The target is a PqqD family protein from Bacteroidota, possibly a single domain of it.

Target sequence: MKLRKDLMLRNLGDEYVIIDPEQDMIDMSKVYTLNETAAFLWRELQGEEFSVATVTEVLLTYYNVDRAIAEADALRLVQDFERQGLLTE

Starting nanobody, numbered sequentially along the chain: QVQLQESGGGLVQAGGSLRLSCAASGHTSSIGDMGWFRQAPGKEREFVGAINVIVGRTSYADSVKDRFTISRDNAKNTVYLEMNNLKPEDTAVYYCAAVRLLSLSISRPENVDYWGQGTQVTVSS

Predicted structure:
């Protein structure tokens, strides 16, 4: 799977915001914001083919978490991204 | 698998100070951000501020900026809210909140993974 190439991650104030530049409407209720850890992950995955296992290994490489926690968080994040339409097929 | 317990609420006079604590227990290594929301009667739950427990970066709602400070003690898995120069409009139930390591922003209540039960703060004039 890949992140949608048309989406941009921007630091807007204290927020990490995913912006779809093709949208003409500004609707703050539809803005997706990431925590700092997920924003880091977004940058690491941009332009890359990845899987839940890929996300898991990024977490294990950069953070002091055990594998079981990393696997659960990676799966949830991928499911959230898919549900929100942030991934290509 | 994460429990949050608030403490430190109470009654305080306007201009006073109060410190809230939130202790996390359970699988605390799975937490990315911890923070605070508040809810006054008849209002929606609003974001107060948060800290990323990995890197220590803080953020605050504009209404409390420069009066409230969030800090952490990772050895105790505890986050603090120092509230200074309190005003009657700060009266609310204050809720501890946490999100998992990889999450949408904690600033939106619908993204919160774990909630505390809340602690009442009442600021009298």
């Amino acid at each position: 799977m890949k992140l949608r190439k048309d989406l941009m991650l921007r630091n807007l104030g204290d927020e990490y915001v995913i912006i779809d530049p093709e949208q003409d409407m500004i609707d703050m209720s539809k803005v997706y914001t990431l925590n700092e850890t997920a924003a880091f992950l977004w940058r690491e995955l941009q332009g890359e083919e990845f899987s839940v296992a890929t996300v898991t290994e990024v977490l294990l490489t950069y953070y002091n978490v055990d594998r079981a926690i990393a696997e659960a968080d990676a799966l949830r994040l991928v499911q959230d991204f898919e549900r929100q339409g942030l991934l290509t097929e | 698998q994460v429990q949050l317990q608030e403490s430190g609420g109470g009654l305080v006079q306007a201009g006073g100070s109060l410190r809230l604590s939130c202790a996390a227990s359970g699988h605390t290594s799975s937490i990315g951000d911890m923070g605070w929301f508040r809810q006054a009667p008849g209002k929606e739950r609003e974001f107060v501020g948060a800290i990323n427990v990995i890197v220590g970066r803080t953020s605050y709602a504009d209404s409390v900026k420069d009066r409230f400070t969030i800090s952490r003690d990772n050895a105790k898995n505890t986050v603090y809210l120092e509230m200074n120069n309190l005003k009657p409009e700060d009266t609310a139930v204050y809720y501890c909140a946490a999100v998992r390591l990889l999450s949408l922003s904690i600033s939106r209540p619908e993204n919160v993974d774990y909630w505390g039960q809340g602690t009442q703060v009442t600021v009298s004039s």

All structures and binding outcomes here are predictions, with no experimental measurements behind them.

Problem: The binder's Val55 (CDR2) rests against the target's Glu36, and its Arg100 (CDR3) forms a salt bridge with the target's Asp73. What is the expected effect of V55N with R100H?

Solution: Binding is expected to stay about the same, so the starting design is kept. Asn55 hydrogen-bonds to Glu36, while His100 loses the salt bridge. A gain and a loss may be cancelling.

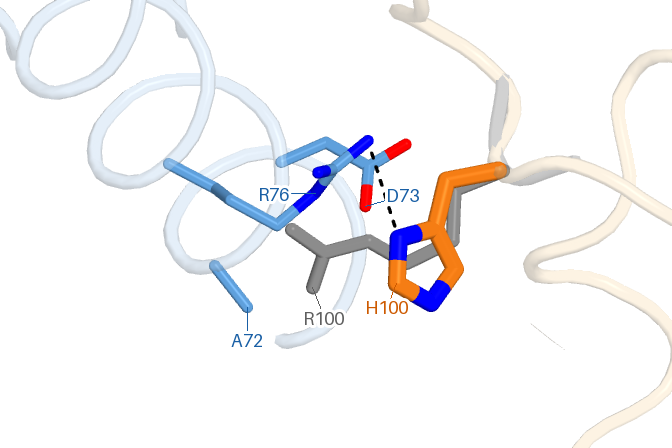
R100H beside the target's Ala72, Asp73 and Arg76, with the old side chain gray, the new one orange and target residues blue. Each close-up shows one of several predicted models, with close polar atoms joined by dashes; the text goes by what most predictions agree on, which may be fewer bonds.

Problem: The binder's Asn52 (CDR2) only grazes the target's Glu36 and Thr37, and Val55 lies against Glu36. How does N52S with V55N change affinity?

Solution: It probably raises it, and this variant becomes the best design so far. Ser52 remains marginal, Asn55 hydrogen-bonds to Glu36, and the binder's Arg57 gains a bond to the backbone of the target's Asp14. An amide plausibly suits the acidic neighbor, but neither substitution can be credited alone.

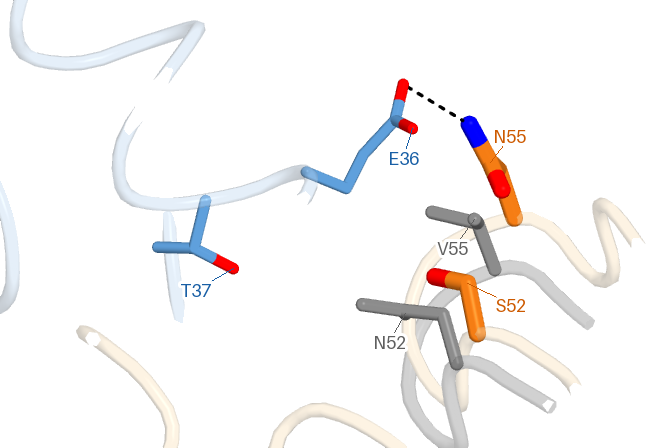
V55N and N52S with the target's Glu36 and Thr37.

Problem: The binder's Arg100 pairs with the target's Asp73 while lying against its like-charged Arg76. Does R100H alone weaken or strengthen binding?

Solution: It is predicted to weaken it, and Arg100 stays. Histidine keeps the backbone bond to the target's Asn35 but loses the salt bridge, and the binder's Asp113 loses its own with Arg76. Those pairings seem to outweigh any repulsion between the arginines.

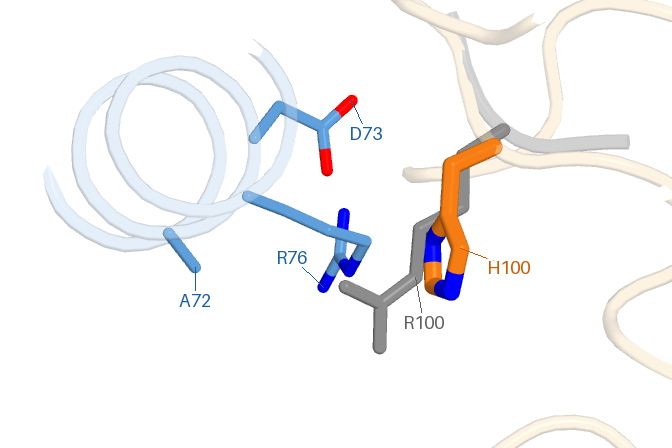
R100H with the target's Ala72, Asp73 and Arg76.

Problem: The binder's Arg57 (CDR2) bonds to the target's Asp14, Tyr16 and Glu36. Its Leu101 (CDR3) nestles against the target's Thr37, Tyr63 and Val65. What should R57N with L101T do to binding?

Solution: The pair is expected to diminish it greatly and is dropped. Asn57 retains only a hydrogen bond to Glu36, while Thr101 loses Tyr63, Val65 and a backbone bond to the target's Asp73. Both side chains are probably too short, though their shares of the loss are unknown.

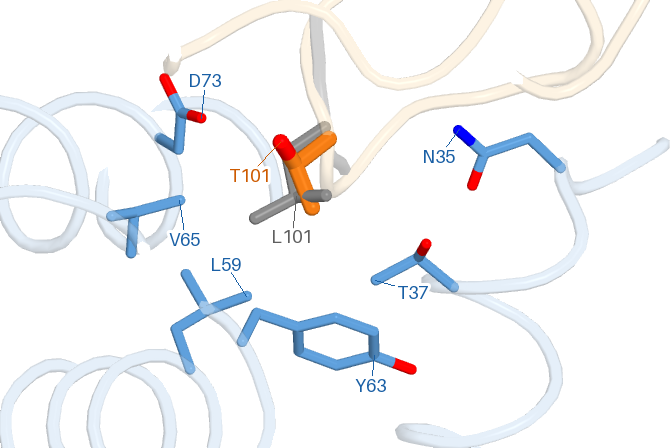
L101T with the target's Asn35, Thr37, Leu59, Tyr63, Val65 and Asp73.

Problem: The binder's Asn55 touches and hydrogen-bonds to the target's Glu36. How does N55I change affinity?

Solution: It probably lowers it, so Asn55 remains. Isoleucine still touches Glu36 but cannot hydrogen-bond through its side chain, and the binder's Arg57 loses some contacts. This charged spot appears to prefer a polar neighbor.

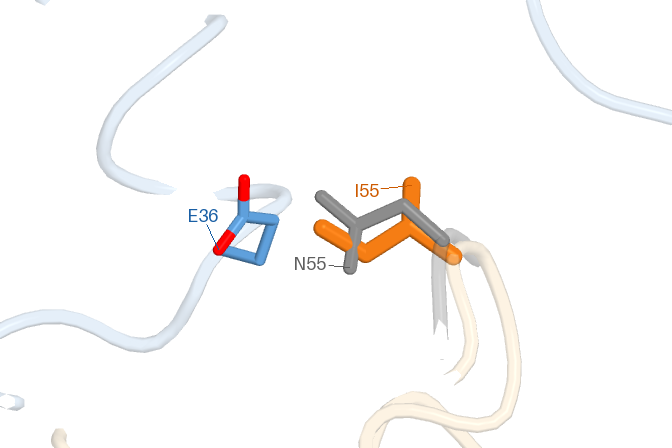
N55I with the target's Glu36.

Problem: The binder's Leu104 (CDR3) just brushes the target's Thr33, Leu34, Asn35 and Gln84. Does L104A weaken or strengthen binding?

Solution: It strengthens predicted binding, giving a new best design so far. Alanine itself makes little contact, but the binder's Ser105 and Arg108 engage the target's Glu15 more, Arg108 through a salt bridge. Some CDR2 contacts fade. The benefit may be indirect, through how CDR3 settles.

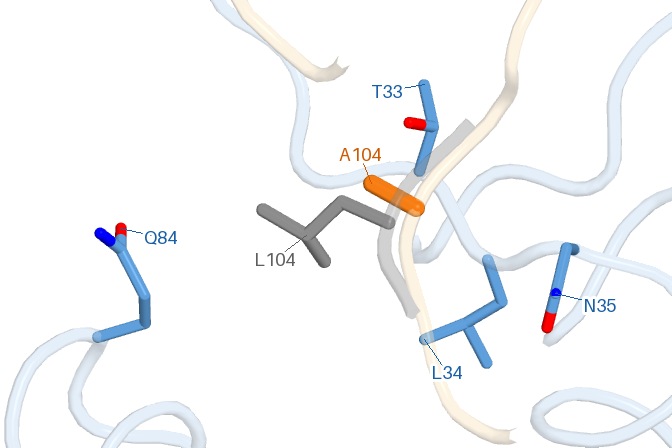
L104A with the target's Thr33, Leu34, Asn35 and Gln84.

Problem: The binder's Leu102 (CDR3) sits in a largely hydrophobic pocket lined by the target's Thr37, Ala38, Leu41, Leu59 and Leu77. What effect is expected from L102Y?

Solution: Binding is expected to fall sharply, and leucine is retained. Tyrosine reaches the same residues plus the target's Tyr63, but its backbone bond moves from the target's Asp73 to Thr37, and the binder's Leu101 loses its bond to the target's Asn35. The ring is probably too bulky for the loop to seat properly.

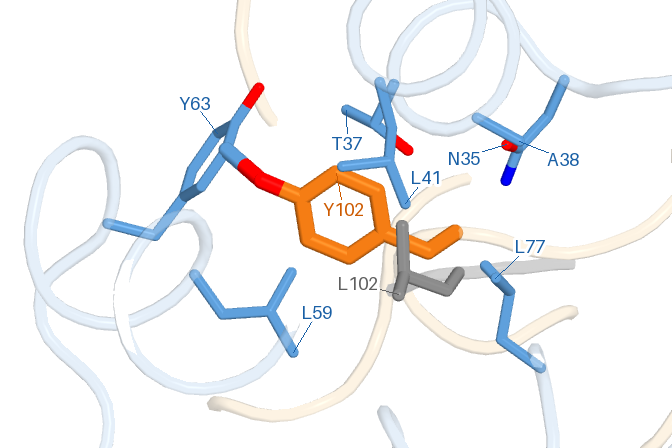
L102Y with the target's Asn35, Thr37, Ala38, Leu41, Leu59, Tyr63 and Leu77.

Problem: In CDR3, the binder's Ser103 makes backbone hydrogen bonds with the target's Asn35, while its Glu110 has no lasting contact. How does S103Q with E110Y change affinity?

Solution: It probably lowers it greatly, and neither substitution is kept. The model finds no reliable placement for the binder. Glutamine might crowd the close approach to Asn35, but an effect of Tyr110 cannot be excluded.

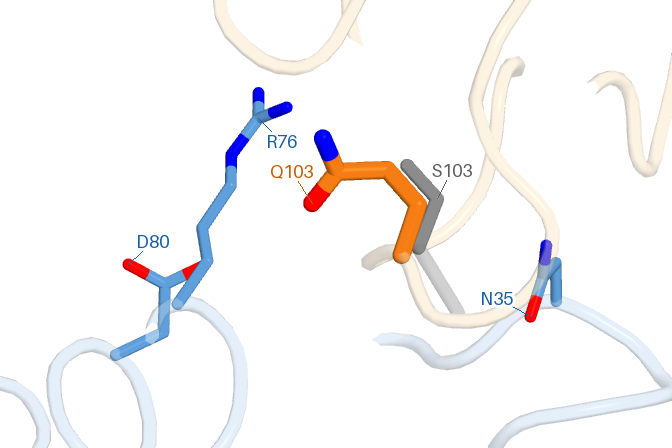
S103Q with the target's Asn35, Arg76 and Asp80.

Problem: The binder's Ala104 skims the target's Thr33, Leu34 and Asn35. Does A104F weaken or strengthen binding?

Solution: Neither; predicted binding is about steady, and alanine stays. Phenylalanine lies against the target's Tyr32, Leu34, Asp80, Phe81, Gln84 and Leu86, but the binder's Leu102 loses hold of the target's Asp73, perhaps offsetting the gain. Since both alanine and phenylalanine serve, size alone does not explain this position.

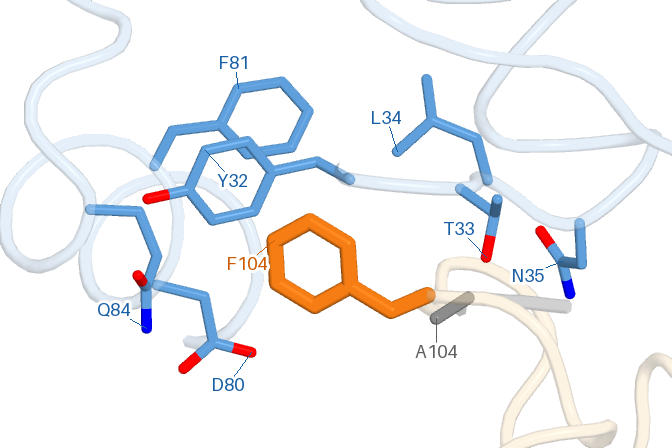
A104F with the target's Tyr32, Thr33, Leu34, Asn35, Asp80, Phe81 and Gln84.

Problem: The binder's Leu102 occupies the hydrophobic pocket, next to the target's Asp73. What is the expected effect of L102K?

Solution: It is expected to diminish binding severely and is set aside. No trustworthy bound arrangement emerges. Burying a charge among leucines likely costs more than the nearby aspartate could repay.

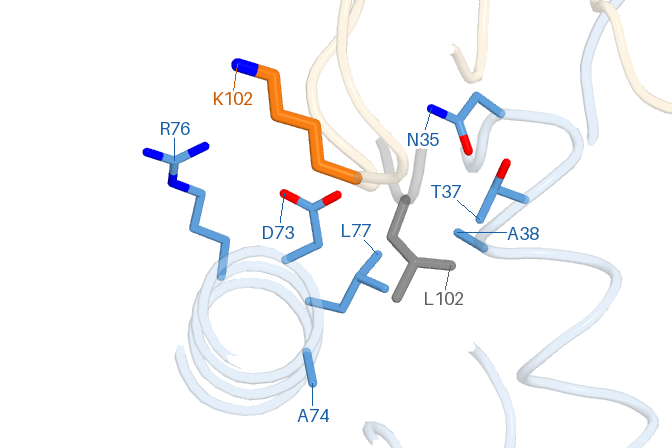
L102K with the target's Asn35, Thr37, Ala38, Asp73, Ala74, Arg76 and Leu77.

Problem: The binder's Leu102 contacts the target's Leu41, Leu59 and Leu77, and its backbone bonds to the target's Asp73. How does L102V change affinity?

Solution: It probably raises it, making this the best design so far. Valine keeps all the pocket contacts and adds a backbone bond to the target's Arg76, while the binder's Arg108 gains one to the target's Val31. A compact hydrophobic side chain may let the loop fit more snugly.

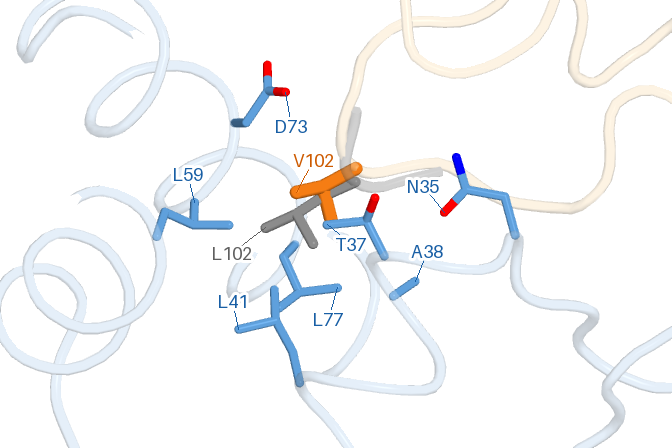
L102V with the target's Asn35, Thr37, Ala38, Leu41, Leu59, Asp73 and Leu77.

Problem: The binder's Arg100 lies along the target's Asp73 and Arg76, forming a salt bridge with the former. Does R100S weaken or strengthen binding?

Solution: It weakens modelled binding, so arginine stays. Serine hydrogen-bonds to Arg76 but gives up Asp73, and the binder's Leu101 and Val102 lose backbone bonds to this helix. As with histidine, the missing salt bridge is a likely cause.

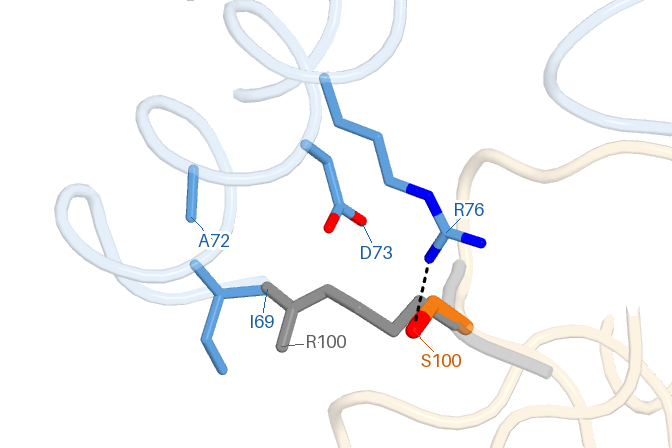
R100S with the target's Ile69, Ala72, Asp73 and Arg76.

Problem: In the best design so far, the binder's Asn55 makes only slight contact with the target's Glu36. What should N55D do to binding?

Solution: It is expected to have little effect and is not adopted. Aspartate puts a negative charge near Glu36, yet no clear penalty follows. Water or the binder's nearby Arg57 may soften the repulsion.

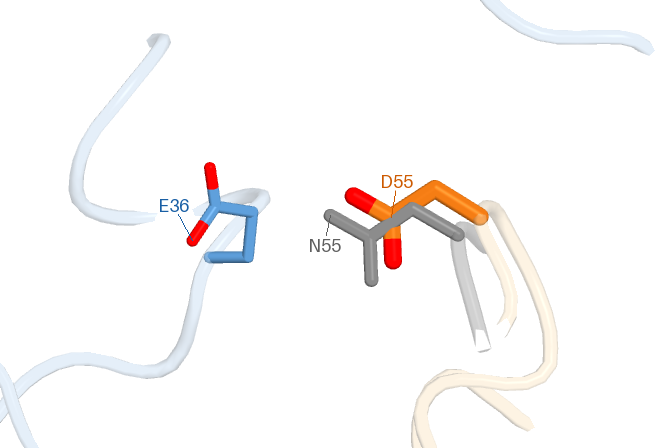
N55D with the target's Glu36.

Problem: The binder's Ser29 (CDR1) lightly touches the target's Val65 and Ile69. How does S29A change affinity?

Solution: It probably leaves it about unchanged, and serine is kept. Alanine makes the same glancing contacts, suggesting that the hydroxyl contributes little.

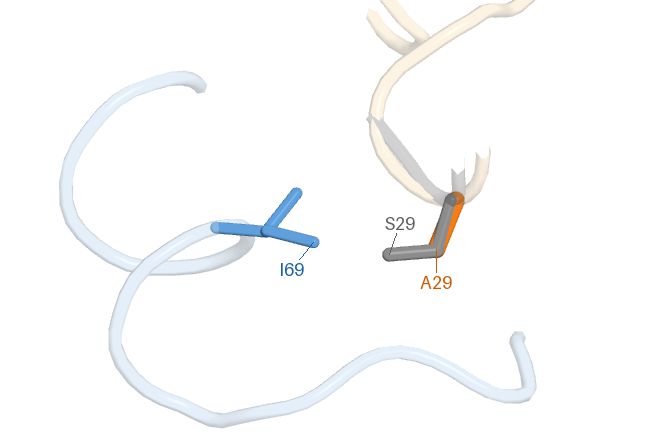
S29A with the target's Ile69.

Problem: The binder's Arg108 (CDR3) forms a salt bridge with the target's Glu15, bonds to the backbone of its Met28 and Val31, and rests on its Thr33. Does R108H weaken or strengthen binding?

Solution: Neither; predicted binding holds roughly steady, and Arg108 remains. Histidine keeps just a hydrogen bond to Glu15. The contacts do not explain why so much can be lost so cheaply.

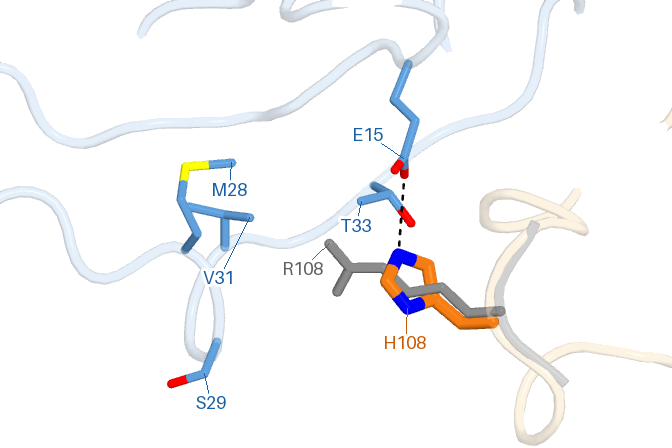
R108H with the target's Glu15, Met28, Ser29, Val31 and Thr33.

Problem: The binder's Val102 fills the hydrophobic pocket, while its Ala104 grazes the target's Thr33, Leu34 and Asn35. What is the expected effect of V102G with A104L?

Solution: Binding is expected to drop steeply, and both substitutions are discarded. Glycine empties the pocket, Leu104 makes little contact, and the binder's Leu101 loses backbone bonds to the target's Asn35 and Thr37. The vacant pocket is the likelier cause, but Leu104 also fared worse than alanine earlier.

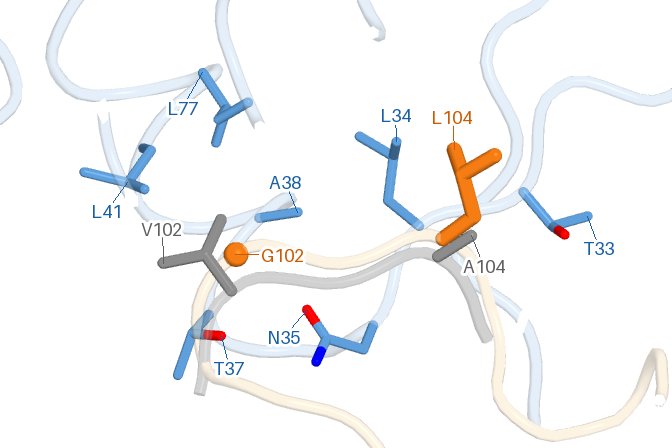
V102G and A104L with the target's Thr33, Leu34, Asn35, Thr37, Ala38, Leu41 and Leu77.

The best design overall carries N52S, V55N, L102V and L104A, and is predicted to bind far better than the start, with a confidently modelled interface.

Final sequence: QVQLQESGGGLVQAGGSLRLSCAASGHTSSIGDMGWFRQAPGKEREFVGAISVINGRTSYADSVKDRFTISRDNAKNTVYLEMNNLKPEDTAVYYCAAVRLVSASISRPENVDYWGQGTQVTVSS

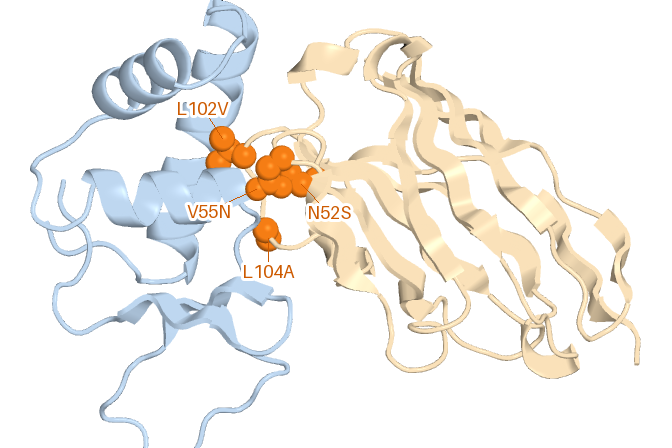
The final complex, with the target pale blue, the binder pale orange and side chains that differ from the start as orange spheres.

The predictions favor a binder whose CDR3 carries the interface, with backbone bonds to the target's Asn35, Thr37 and Asp73. Binder position 102 needs a compact hydrophobic side chain for the pocket, valine doing better than leucine, and position 100 favors arginine opposite Asp73. Arg57, Leu101 and Ser103 are worth keeping, although each was changed only alongside another residue. Position 104 does well with alanine or phenylalanine, position 55 leans polar, and positions 29 and 108 tolerate the substitutions tried. The predictions argue most strongly against putting a bulky ring or a charge into the pocket, and probably against leaving it empty.